# Tuning a nanobody against a bacterial IS200-like transposase

The target is a bacterial transposase IS200-like domain-containing protein.

Target sequence: MSHVFHQLYFHFAWATHSREPLIDRDWRPQLLEVINEEVKTRGGWPIRHNAMPDHAHLLCRLPPTVLISEFIGQVKGATSFRVNKEINPKFKLRWQEGYGVLTLRKDELAKVSRYIDRQEEHHCRGTLSDLLEKFECEEDDWPEGNLLKPPEGG

Starting nanobody, numbered sequentially rather than by an antibody scheme: EVQLVESGGGLVQAGGFLRLSCELRGSIYSNNAMAWFRQAPGKEREFVAGMGYSANYAEFVKGRFTISRDNAKSTVYLQMSSLKPEDTAIYFCARVVDEGGPYGLDDVAYWGRGTQVTVSS

The two are predicted to dock like this:
Amino acid sequence: MSHVFHQLYFHFAWATHSREPLIDRDWRPQLLEVINEEVKTRGGWPIRHNAMPDHAHLLCRLPPTVLISEFIGQVKGATSFRVNKEINPKFKLRWQEGYGVLTLRKDELAKVSRYIDRQEEHHCRGTLSDLLEKFECEEDDWPEGNLLKPPEGG
Amino acid sequence: EVQLVESGGGLVQAGGFLRLSCELRGSIYSNNAMAWFRQAPGKEREFVAGMGYSANYAEFVKGRFTISRDNAKSTVYLQMSSLKPEDTAIYFCARVVDEGGPYGLDDVAYWGRGTQVTVSS
């Protein structure tokens, strides 16, 4: 079946449209369940995820056959659709275009998982990780030559 | 704040049984991957059994221990039977990252305080 060893771990971060506080604590648990299901549907293994009023974090494992930009774009799209249809919140959930993505080693998963679990605490105390909270690239930092420039999407 | 509360340890004769419990408190999640590790005096802490998507067990407990979960109570149980003096240890509950592979010490996000299990001959 498979002769490929892979330990491909990703952290995604993405925001609500214009960073508006669209995610209500009352239905956040339902959002987290929808994210879980949509990640699984698209071939991901969800390790941990959480949402604040204006953004979300996802730690997951992906097989090497998954196209990263397509995966997160589909998760974002399906998640907002299902929340709006099934929960029908007072203010519709809309995501900002874009996302942040990082790879992780296996031995970083527990620490990042704890960071994700404690999102409210980190925001309250000002103990945020600059790297894990990066949702977008304000400047193009891709190396010169641009033969394989990263797709925009998501 | 996330806390793990173990209970059910104690003294038992060889061949006996015990049921350990671990409640996860303070989590916003209803389905947490959890595991039991143990540490005998003078030895390294070692994996015993875990419950993520499915149950899995260390080879040395094959057929003697059963892990189970009650998501409504955020509690995991370790049913131990056919206990041996070699099972004497402090048993630690842990919340683990379930990335699809086997659990090791690097997978532990939170440790419980541990509960003593003593098996007399």

All structures and binding changes here are computed, not measured.

## 1. Positions 53, 95 and 98

The nanobody takes glutamate in place of Tyr53, proline in place of Arg95 and glutamate in place of Asp98. Tyr53 and Asp98 contact target Trp45, while Arg95 bonds to target Ser113 and Asp117.

This variant is predicted to bind far worse than the start. No reliable pose emerges, so contacts cannot explain the loss, though proline may distort the CDR3 loop.

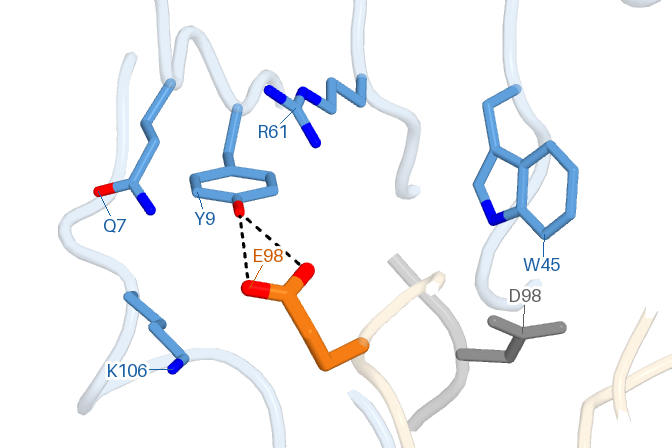
Glutamate (orange) in place of Asp98 (gray), with target Tyr9, Trp45, Arg61 and Lys106 (blue). In every panel, a dashed line is a polar contact in that particular model; the discussion ignores those that don't recur across predictions.

## 2. Positions 32 and 107

Glutamine goes in place of Asn32, which hydrogen-bonds to target Arg48, and tryptophan in place of binder Asp107, which pairs with target Lys106.

Checked in silico, this looks like a large downgrade. The pose is uncertain, but tryptophan cannot keep that salt bridge.

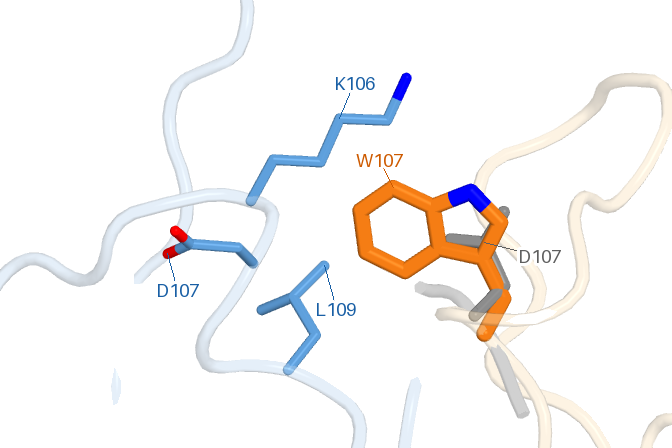
Tryptophan in place of binder Asp107, with the target's Lys106, Asp107 and Leu109.

## 3. Positions 30, 53 and 96

This variant has glycine in place of Ser30, serine in place of Tyr53 and threonine in place of Val96. Of the old residues, only Tyr53 has a steady contact, with target Trp45.

It shows improved predicted binding and becomes the best design so far. The pose shifts: Gly30 grazes target Asn36 and the Ile47–His49 strand, Thr96 brushes target Arg48, and Ser53 has no steady partner. Binder Tyr29 and Asn32 let go of Arg48, but Tyr29 now rests on target Leu32 and pairs backbones with His49. Glycine may let CDR1 settle against the strand, though no substitution is tested alone.

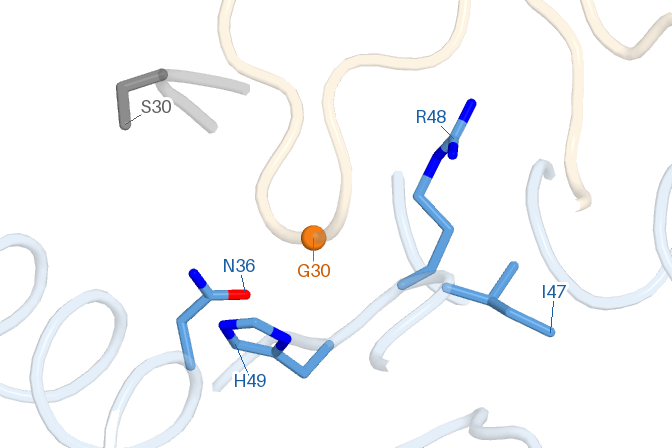
Glycine in place of Ser30, with the old binder overlaid on the new pose, by target Asn36 and Ile47–His49.

## 4. Positions 95 and 98

Tyrosine goes in place of both Arg95 and Asp98. In the shifted pose, Arg95 sits near the like-charged target Arg48, while Asp98 hydrogen-bonds to target Tyr9 and forms a salt bridge with Arg61.

Computationally, this binder compares very unfavorably with the best design so far. It cannot be placed reliably, and lost charge or added bulk could be responsible.

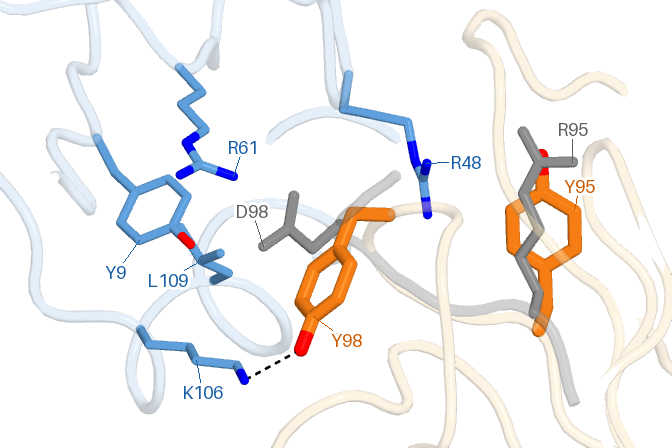
Tyrosines in place of Arg95 and Asp98, with target Tyr9, Arg48 and Arg61.

## 5. Positions 30, 31 and 96

Next come tyrosine in place of Gly30, tryptophan in place of Asn31 and glutamine in place of Thr96. Gly30 and Thr96 skim the target strand, and Asn31 bonds to its backbone at Pro46 and Ile47.

For predicted binding, the combination is strongly detrimental. There is no trustworthy pose, but two large rings could well crowd the strand.

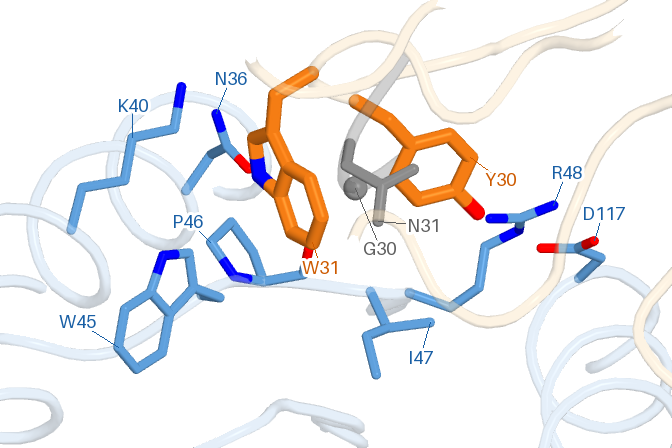
Tyrosine in place of Gly30 and tryptophan in place of Asn31, overlaid on the earlier pose, with target Asn36 and Trp45–Arg48.

## 6. Positions 29, 96 and 107

The substitutions are phenylalanine in place of Tyr29, lysine in place of Thr96 and tyrosine in place of Asp107. On the target, Tyr29 meets Leu32 and His49, Thr96 brushes Arg48, and Asp107 pairs with Lys106.

The modelled interface is far worse, with no settled geometry. Lysine may repel Arg48, and tyrosine offers Lys106 no opposite charge.

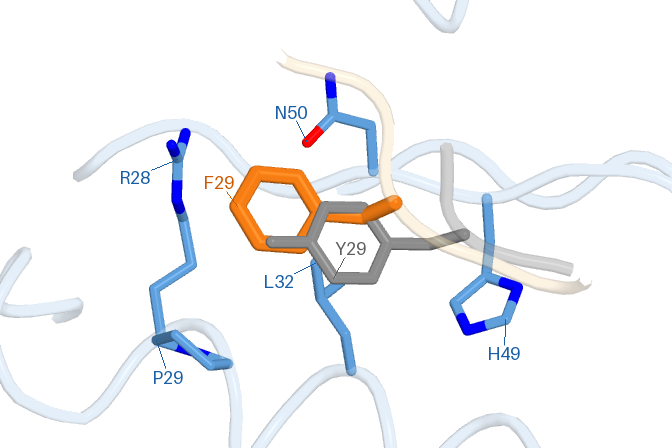
Phenylalanine in place of Tyr29, with target Arg28, Leu32 and His49.

## 7. Positions 28, 30 and 31

CDR1 receives valine in place of Ile28, lysine in place of Gly30 and valine in place of Asn31. Ile28 leans on target Arg48 and Asp117, and the other two line the strand.

In silico, this looks like a major downgrade. The pose is unresolved, so crowding by lysine is only a guess.

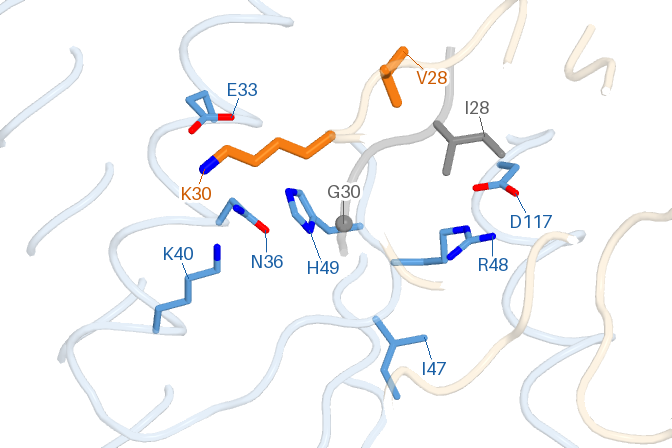
Valine in place of Ile28 and lysine in place of Gly30, overlaid on the earlier pose, with target Asn36, Arg48 and Asp117.

## 8. Positions 29, 98 and 110

This variant carries phenylalanine in place of Tyr29, threonine in place of Asp98 and leucine in place of Tyr110. The old residues' target partners are, respectively, Leu32 and His49, Tyr9 and Arg61, and Arg114 and Asp117.

It shows sharply reduced predicted binding and no dependable pose. With three patches altered together, the cause stays open.

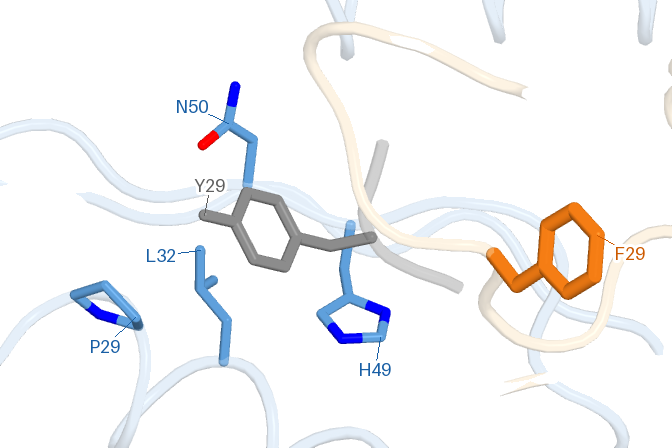
Phenylalanine in place of Tyr29, overlaid on the earlier pose, with target Leu32 and His49.

## 9. Positions 98 and 110

Methionine goes in place of Asp98, the partner of target Tyr9 and Arg61, and leucine in place of Tyr110, which lies against target Arg114 and hydrogen-bonds to Asp117.

Computationally, this binds much less favorably than the best design so far. Met98 nestles against target Tyr9, Ile47 and Leu109 without the hydrogen bond or salt bridge, and Leu110 makes no steady contact. The new hydrophobic packing apparently cannot repay those losses.

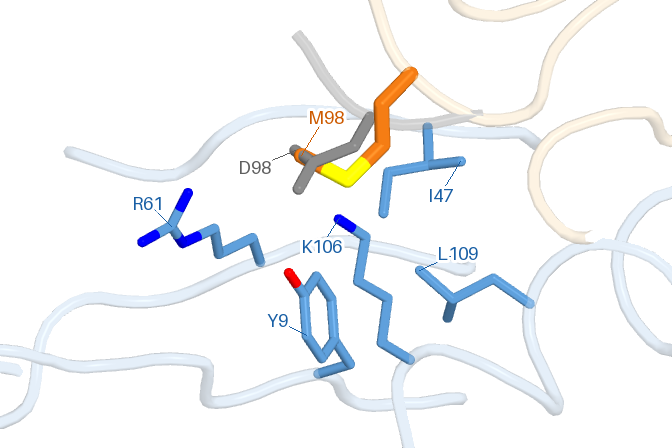
Methionine in place of Asp98, with target Tyr9, Ile47, Arg61 and Leu109.

## 10. Positions 107 and 108

Asparagine in place of Asp107 comes with leucine in place of Val108. The aspartate pairs with target Lys106, and the valine grazes target Ala110 and Arg114.

As far as predicted binding goes, the pair is very detrimental. No clear pose results, but asparagine keeps aspartate's shape, so lost charge or the larger leucine is the likely cause.

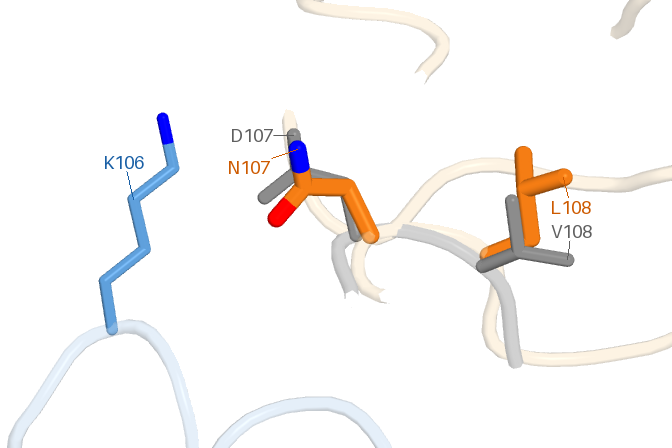
Asparagine in place of Asp107 and leucine in place of Val108, with target Lys106.

## 11. Positions 30 and 98

Serine goes in place of Gly30, beside the target strand, and glutamine in place of Asp98, which engages target Tyr9 and Arg61.

This variant is expected to bind far worse. Its placement is uncertain, but a neutral amide cannot form the Arg61 salt bridge, which may contribute.

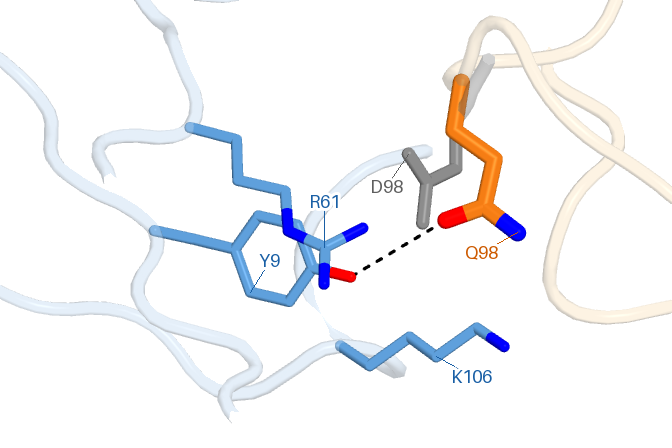
Glutamine in place of Asp98, with target Tyr9, Arg61 and Lys106.

## 12. Positions 30 and 107

Here methionine stands in place of Gly30, which skims the strand, and glutamate in place of Asp107, the partner of target Lys106.

The computed result looks like a steep downgrade, without a credible pose. Charge is preserved, so size at either position is the likelier problem.

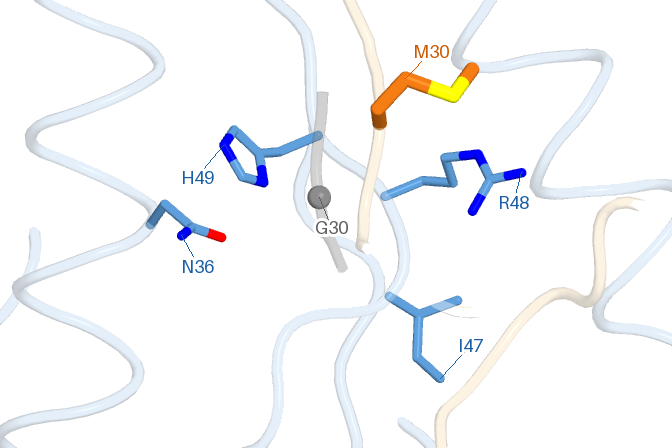
Methionine in place of Gly30, overlaid on the earlier pose, with target Asn36 and Ile47–His49.

## 13. Positions 29, 98 and 107

The binder gets histidine in place of Tyr29, asparagine in place of Asp98 and glutamate in place of Asp107. Tyr29 rests on target Leu32 and His49, and the aspartates pair with target Arg61 and Lys106.

The variant shows greatly reduced predicted binding. No firm pose explains why, though position 98 again loses its charge.

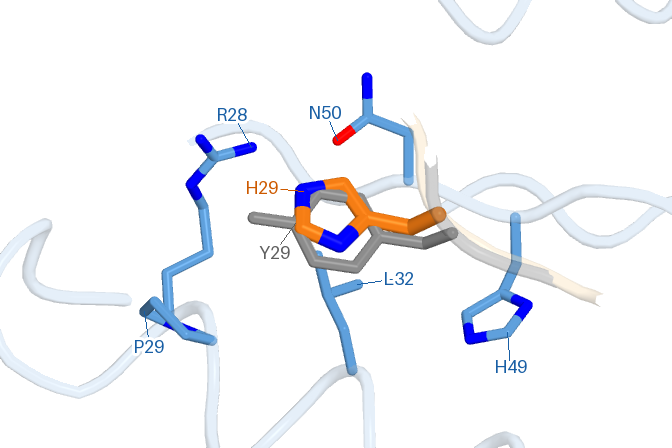
Histidine in place of Tyr29, with target Leu32, His49 and Asn50.

## 14. Positions 95 and 98

Asparagine goes in place of Arg95, which sits near target Arg48, and glutamate in place of Asp98, which holds target Tyr9 and Arg61.

Computationally, this binder compares favorably and becomes the best design so far. Asn95 hydrogen-bonds to Arg48, and Glu98 keeps both partners while adding a salt bridge to target Lys106. Binder Asn31 trades its bond to target Pro46 for added contacts with Ile47 and Arg48. Relieved repulsion and the acid's longer reach probably both help. Glu98 also appears in variant 1, so that loss likely reflects the accompanying substitutions or the earlier pose.

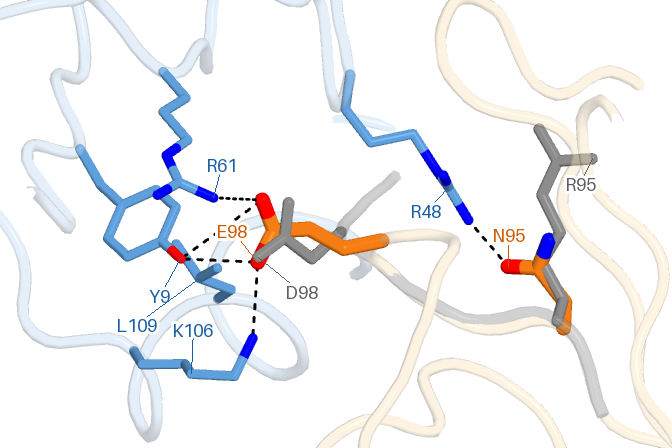
Asparagine in place of Arg95 and glutamate in place of Asp98, with target Tyr9, Arg48, Arg61 and Lys106.

## 15. Positions 95, 98 and 109

This variant has tyrosine in place of Asn95, aspartate in place of Glu98 and tyrosine in place of Ala109. Asn95 bonds to target Arg48, Glu98 bridges target Arg61 and Lys106, and Ala109's backbone bonds to target Arg114.

For modelled binding, the set is highly detrimental, leaving no reliable pose. Aspartate is tolerated in variant 3, so the tyrosines are the stronger suspects.

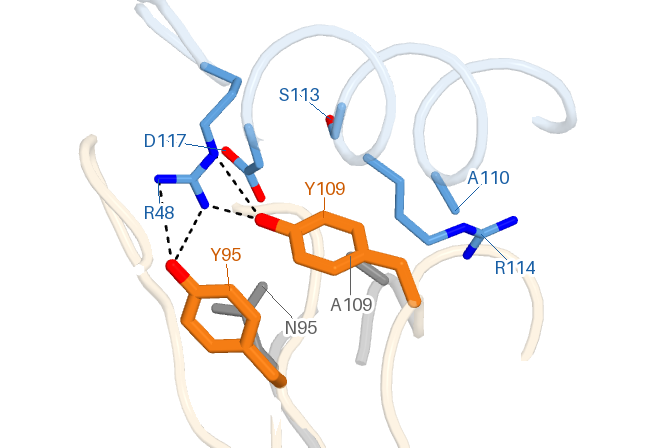
Tyrosines in place of Asn95 and Ala109, with target Arg48, Arg114 and Asp117.

## 16. Positions 30, 96 and 98

The substitutions are serine in place of Gly30, valine in place of Thr96 and leucine in place of Glu98. Gly30 and Thr96 lightly touch the strand, while Glu98 bonds to target Tyr9, Arg61 and Lys106.

The variant is predicted to bind worse than the best design so far. Ser30 hydrogen-bonds to the strand's backbone, Val96 loses contact, and Leu98 lies against target Tyr9, Ile47, Lys106 and Leu109. Serine seems to fit, so the missing salt bridges are a likelier cause.

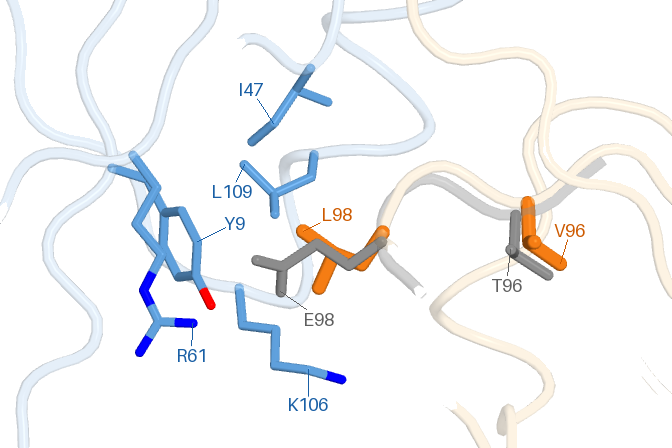
Leucine in place of Glu98 and valine in place of Thr96, with target Tyr9, Ile47, Arg61 and Lys106.

## 17. Positions 28 and 31

Tyrosine goes in place of Ile28, which leans on target Arg48, and alanine in place of Asn31, which contacts target Ile47 and Arg48.

Checked in silico, this looks like a downgrade. Tyr28 still meets Arg48, and Ala31 pairs backbones with target Pro46 and Ile47. The loss of asparagine's Ile47 packing and Arg48 bond may account for the drop.

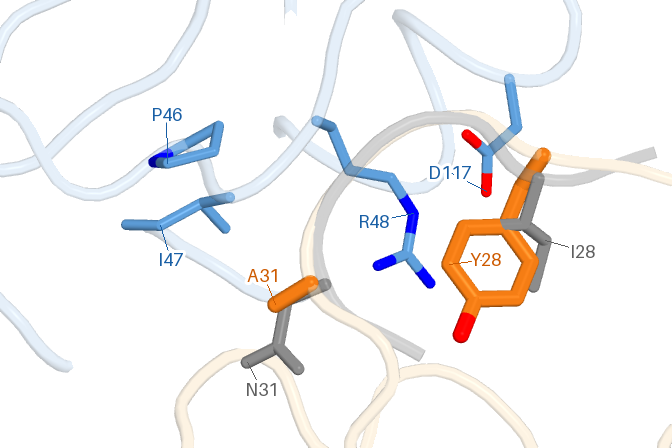
Tyrosine in place of Ile28 and alanine in place of Asn31, with target Pro46–Arg48 and Asp117.

## What the predictions favor

The best design overall is variant 14, predicted to bind far better than the start, with a confidently modelled interface. It carries Gly30, Ser53 and Thr96 from variant 3, plus Asn95 and Glu98.

Final sequence: EVQLVESGGGLVQAGGFLRLSCELRGSIYGNNAMAWFRQAPGKEREFVAGMGSSANYAEFVKGRFTISRDNAKSTVYLQMSSLKPEDTAIYFCANTVEEGGPYGLDDVAYWGRGTQVTVSS

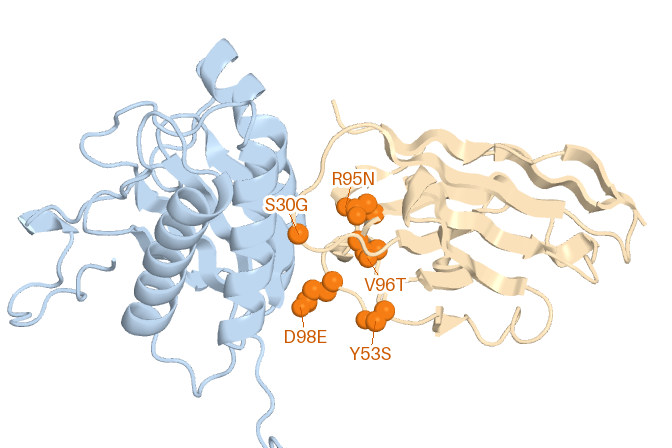
The final complex, with the target pale blue, the binder pale orange and side chains that differ from the start as orange spheres.

Against this largely basic site, the predictions favor a CDR3 with glutamate at 98 to reach target Tyr9, Arg61 and Lys106, aspartate at 107 for the same lysine, and a compact, neutral hydrogen-bonding residue at 95 beside target Arg48. Binder Val97 supplies hydrophobic contact with target Leu109 and Ala110, while Tyr110 offers a ring and a hydrogen bond at target Arg114 and Asp117.

In CDR1, they favor a close fit along the target's Ile47–His49 strand, with packing from Ile28, packing and backbone bonds from Tyr29 and Asn31, and a small residue at 30.

They disfavor removing the acid at 98 or 107, adding bulk at 30 or 31, and putting tyrosine at 95 or leucine at 110. Every variant combines substitutions, so each of these preferences is an inference.